A glutamate flanked by a lysine and an isoleucine marks the target strand where this 75-residue minibinder was modelled against hydrogenase maturation factor HypA from Eubacteriales. All structures and outcomes here were computed, and none was tested experimentally.

Target: MHELGLVCQVVKTVDEVMAENNLTELDEIVLQVGEMSDVVPKFLEEAWQATAPTTEYPDAKMTVEVMPALAKCLDCGYEGHVKTFVPDCPICSSGNLKIVSGKQFDIKEIVAK

Starting binder: QLARLLDRYLLILRLKDKDGRTRLRLFNPDRNRDPPEEIEEVAEEIKRTNPELYDEFAELAREAVAEIERRRAAQ

The binder's third strand paired with that strand, making backbone hydrogen bonds from positions 22, 24 and 26 to target Ala112, Ile110 and Lys108. Below, target residues are labelled as such; all others are the binder's.

## Trial 1

Arg25→Lys and Leu26→Tyr changed neighbours: Arg25 lay against target Lys108, a like charge, and Leu26 against target Ile107 and Ile110. Relative to the baseline, the pair seemed to disfavor predicted complex formation. No reliable pose emerged. Lysine kept the positive charge, and tyrosine may have been too bulky.

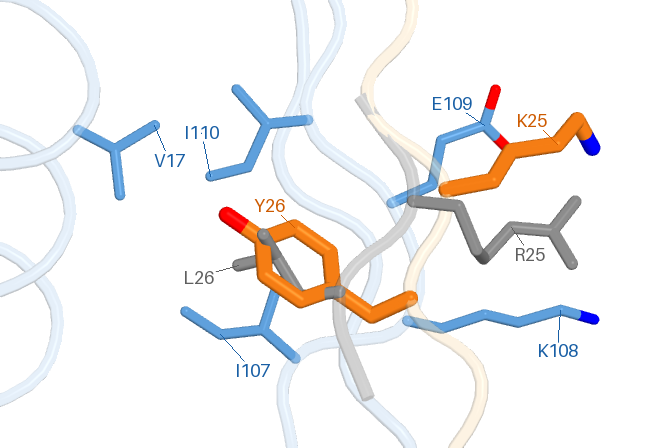
Leu26→Tyr and Arg25→Lys near target Ile107, Lys108 and Ile110, with old side chains gray, new ones orange and target residues blue. Here and below, any dashes link polar atoms that lie close in one sampled model; a bond that most other predictions lack is treated as absent in the text.

## Trial 2

Thr22→Ile, beside target Leu23, and Arg25→Phe, beside target Lys108, came with Leu15→Val and Glu41→Arg, both outside the interface. Under these mutations, predicted affinity rose sharply, giving a new baseline. Ile22 kept threonine's contacts, Phe25 rested on target Glu109, and Arg33 and Glu45 gained salt bridges to target Asp106 and Lys108. Less charge repulsion and greasier packing plausibly helped, though no mutation was isolated.

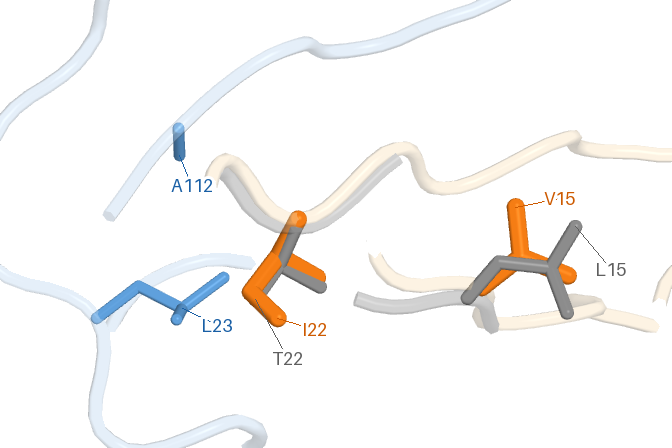
Thr22→Ile and Leu15→Val, with target Leu23 and Ala112.

## Trial 3

Tyr9→Glu, Leu13→Ile and Leu26→Ala came next. Tyr9 had touched target Thr13 and Ile107, Leu26 both target isoleucines, and Leu13 nothing steadily. By the model's reckoning, the variant bound about as well as the baseline, which stayed. Glu9 lost contact, while Ala26 kept target Ile107 and its backbone bond. New contacts from residues 4 to 6 may have compensated.

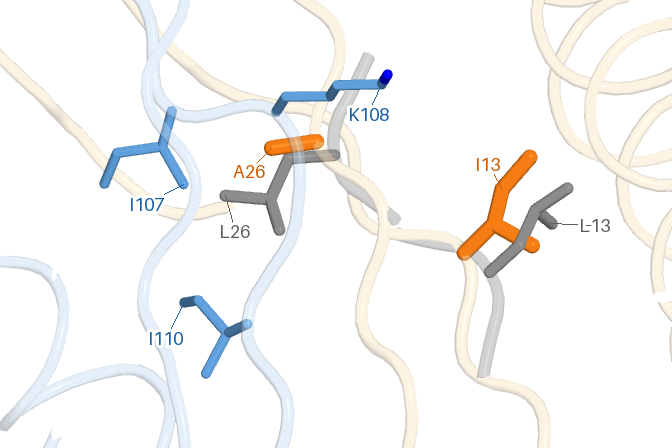
Leu26→Ala and Leu13→Ile, with target Ile107, Lys108 and Ile110.

## Trial 4

Arg21→Ile, Phe25→Arg, Leu26→Glu and Glu45→Asp replaced residues touching target Val111, Glu109, Ile107 and Lys108, respectively. The set seemed to strongly disfavor predicted binding. The model could not place the binder reliably. Putting a carboxylate among isoleucines and restoring a positive charge near target Lys108 were both plausible costs.

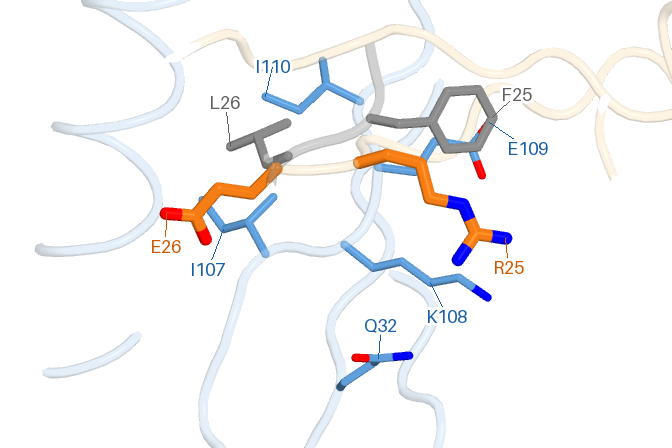
Leu26→Glu and Phe25→Arg laid onto the earlier pose, near target Ile107 to Ile110.

## Trial 5

Leu5→Arg and Leu6→Lys changed residues grazing target Thr13. Arg21→Trp and Arg23→Leu changed two lying on target Val111, the latter also salt-bridged to target Glu109. Predicted affinity fell steeply. Without a dependable pose, the lost salt bridge and the new charges near the target helix were only suspects.

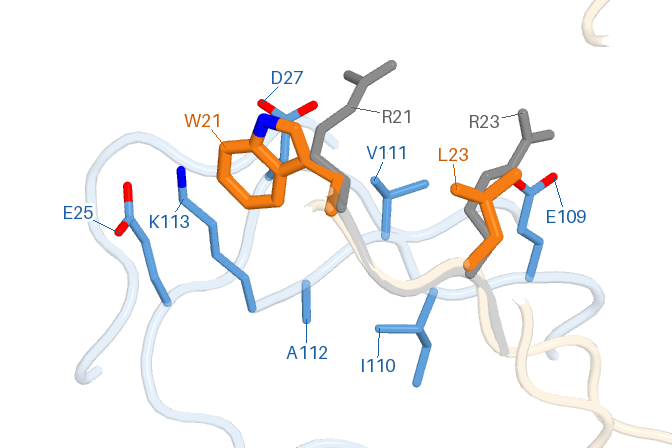
Arg21→Trp and Arg23→Leu near target Asp27, Glu109 and Val111.

## Trial 6

Leu26→Ala, at the target isoleucines, was paired with Asn28→Pro, where asparagine brushed target Asp106. The model rated this a much weaker binder and found no convincing pose. Since Ala26 had been tolerated in trial 3, proline seemed the likelier culprit: it lacks a backbone NH and suits strands poorly.

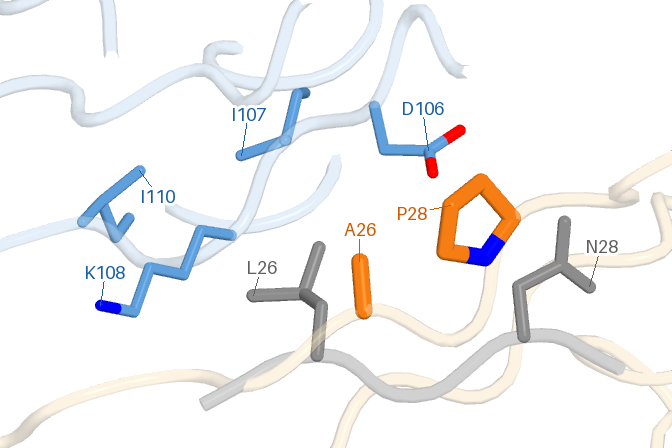
Leu26→Ala and Asn28→Pro near target Asp106, Ile107 and Ile110.

## Trial 7

Leu26→Ala again trimmed the side chain on the target isoleucines, now with Leu2→Ser and Pro36→Val, neither previously in steady contact. This combination seemed to weigh heavily against predicted complex formation. Ala26 kept only its backbone bond, and Tyr9 and Arg14 lost hydrogen bonds to the target backbone. Pro36→Val might have disturbed the binder's helix, which contacts alone could not show.

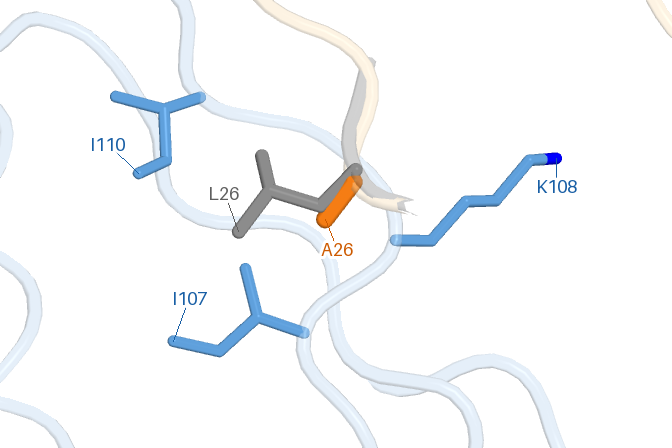
Leu26→Ala with target Ile107, Lys108 and Ile110.

## Trial 8

Ile12→Leu altered a contact with target Val17, while Arg23→Glu and Glu45→Lys reversed the charges paired with target Glu109 and Lys108. Expected affinity dropped sharply. No pose was trustworthy, probably because two salt bridges had become repulsions.

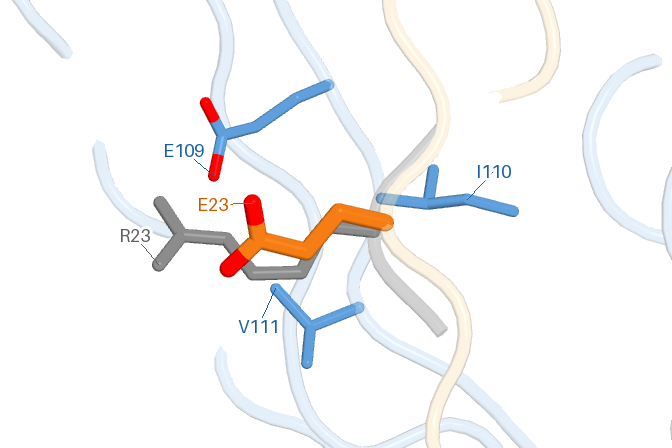
Arg23→Glu near target Glu109, Ile110 and Val111.

## Trial 9

Leu2→Ser, outside the interface, and Leu26→Ala, at the target isoleucines, returned with Arg23→His, at the salt bridge to target Glu109. The model judged this a stronger binder, and it became the baseline. His23 hydrogen-bonded to target Glu109 and still covered target Val111, Leu24 gained packing on target Ile110, and Arg14 regained a bond to target Asn21. The contrast with trial 7 suggested that histidine helped, that Pro36 mattered, or both.

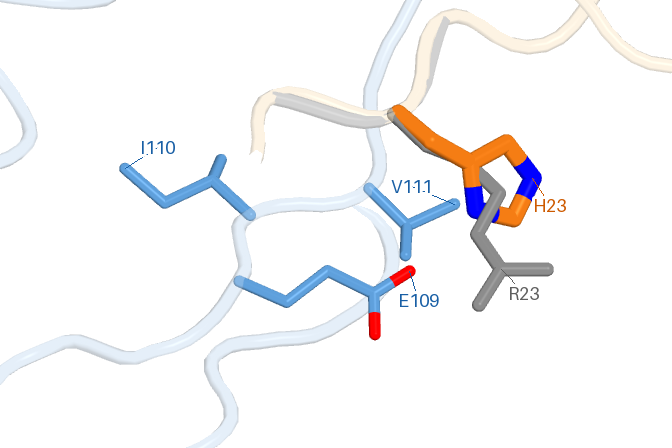
Arg23→His with target Glu109, Ile110 and Val111.

## Trial 10

Leu24→Ile reshaped the side chain against target Asn21, Leu23 and Ile110, and Phe25→Tyr added a hydroxyl over target Glu109. Together they seemed to greatly disfavor predicted binding. Tyr25 gained a hydrogen bond to that glutamate, but Ile24 traded packing on target Leu23 and Ile110 for target Val17. The beta-branched residue may have fitted less well.

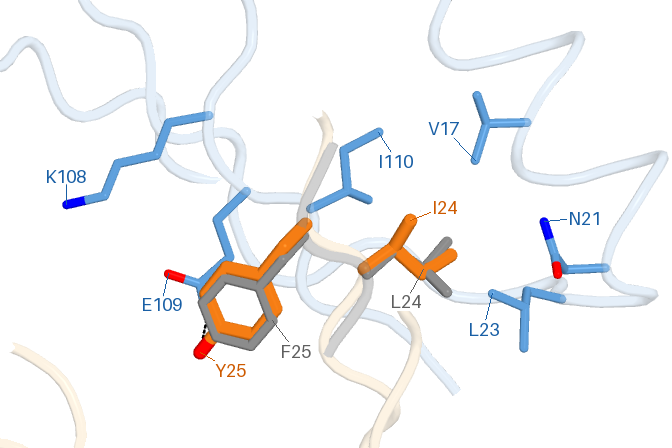
Leu24→Ile and Phe25→Tyr with target Val17, Asn21, Leu23, Glu109 and Ile110.

## Trial 11

Arg14→Pro, Phe25→Trp, Ala26→Ser and Arg33→Phe replaced residues contacting target Asn21, Glu109, Lys108 and Val100, respectively. Modelled affinity plunged, and the binder's placement became uncertain. Proline could have both disrupted the second strand and removed Arg14's hydrogen bonds, though the other mutations could not be cleared.

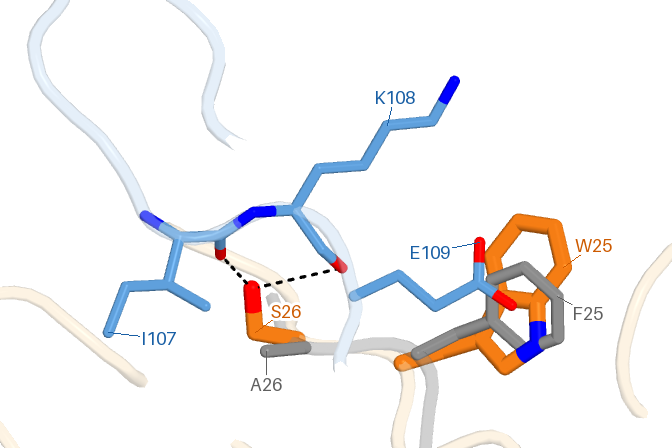
Ala26→Ser and Phe25→Trp near target Ile107, Lys108 and Glu109.

## Trial 12

Leu6→Val shortened a residue on target Thr13, and Arg14→Gln replaced one hydrogen-bonded twice to target Asn21. By the model's reckoning, this was a weaker binder. Both new residues only skimmed the target, and Leu24 lost packing on target Asn21 and Leu23. The shorter side chains probably lacked reach.

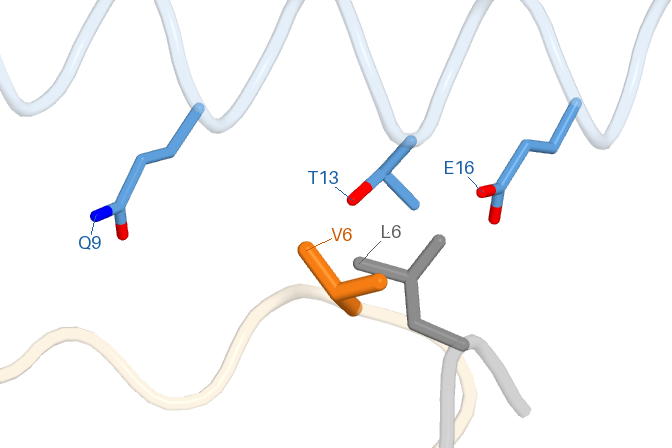
Leu6→Val with target Gln9, Thr13 and Glu16.

## Trial 13

Leu24→Phe enlarged the residue between target Leu23 and Ile110, and Glu45→Trp replaced the partner of target Lys108. The pair seemed to work strongly against predicted complex formation, leaving no credible pose. Crowding at position 24 or the missing salt bridge could have been responsible.

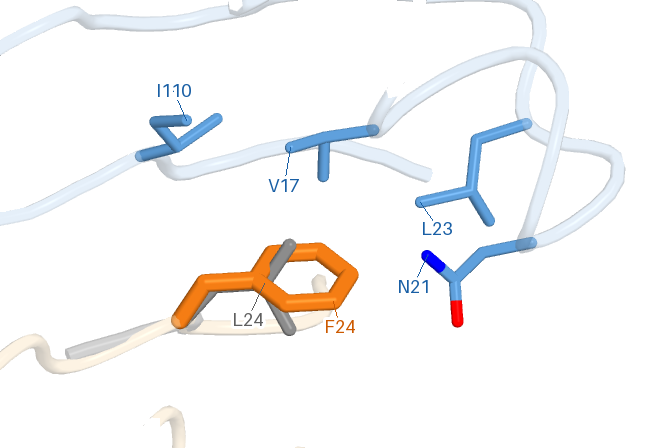
Leu24→Phe near target Val17, Asn21, Leu23 and Ile110.

## Trial 14

Arg14→Ser, Arg31→Met and Arg33→Gln replaced arginines bonded to target Asn21, Asp106 and Val100, while Glu38→Leu changed a residue grazing target Gln32. Predicted affinity moved far downward. None of the replacements held steady contact, suggesting that these polar links mattered collectively.

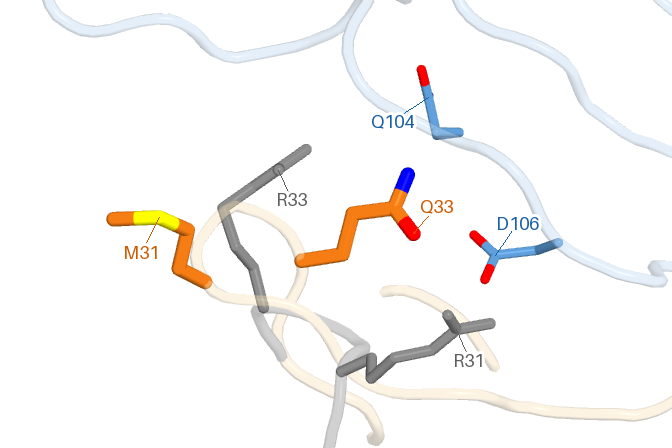
Arg31→Met and Arg33→Gln near target Gln104 and Asp106, with the old binder laid onto the new pose.

## Trial 15

Lys16→Gly and Pro29→Leu changed residues without steady target contacts. The variant was predicted to bind more strongly and became the baseline. Neither new residue engaged the target, but Gln1, Arg4 and Leu6 gained contacts with target Asn21, Thr13 and Leu6, while Arg31 lost its salt bridge. The effect was presumably indirect, perhaps through a resettled N-terminus.

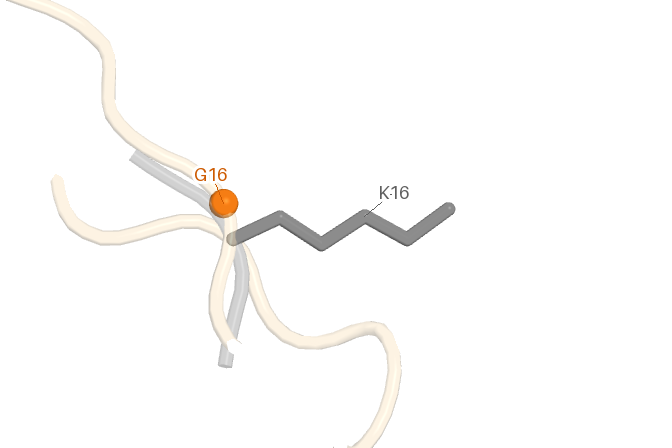
Lys16→Gly, with no target residue close enough to draw.

## Trial 16

His23→Arg and Phe25→Tyr, both touching target Glu109, came with Ala3→Val, grazing target Thr13 and Val17, and Asn50→Leu, outside the interface. The set seemed to strongly disfavor predicted binding. Arg23 and Tyr25 both bonded to target Glu109, but the pose shifted and Gln1, Arg4 and Leu5 lost contacts, which may have outweighed those bonds.

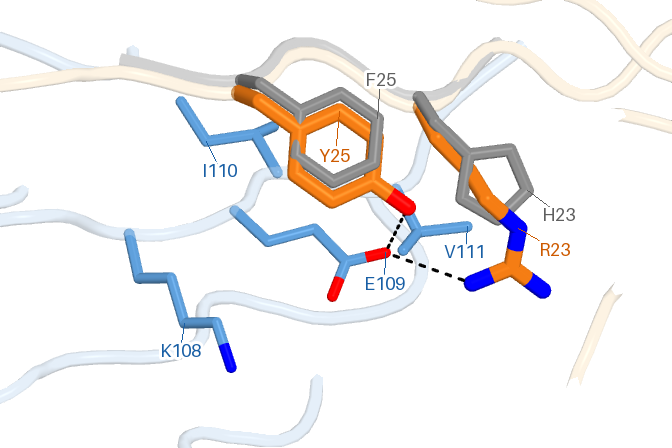
His23→Arg and Phe25→Tyr with target Lys108 to Val111.

## What the predictions favor

The best design came from trial 15, carried the mutations of trials 2, 9 and 15, and was predicted to bind far better than the start.

Final binder: QSARLLDRYLLILRVGDKDGRIHLFAFNLDRNRDPPEEIERVAEEIKRTNPELYDEFAELAREAVAEIERRRAAQ

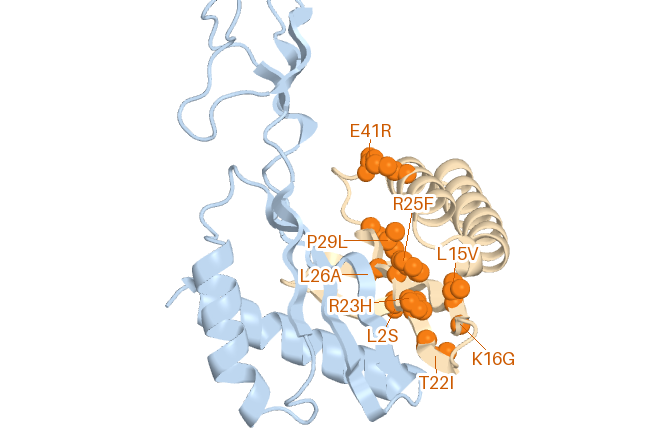
The final complex, with target pale blue, binder pale orange and side chains changed from the start as orange spheres.

The predictions favor an intact strand pairing through positions 22, 24 and 26, with hydrophobic side chains: isoleucine against target Leu23, leucine against target Val17 and Ile110, and just alanine against target Ile107. At target Glu109, they favor histidine at 23 and phenylalanine at 25. Both Tyr25 variants fared badly despite an extra hydrogen bond.

Around this core, they favor Leu5 and Leu6 on the target helix, Arg14 reaching target Asn21, and complementary charges: Arg21 at target Asp27, an arginine at target Asp106, and Glu45 at target Lys108.

They discourage strand prolines, like charges facing target Lys108 or Glu109, reshaping Leu24, and polar or bulky residues at 26. Because mutations always came in groups, each of these preferences remains an inference.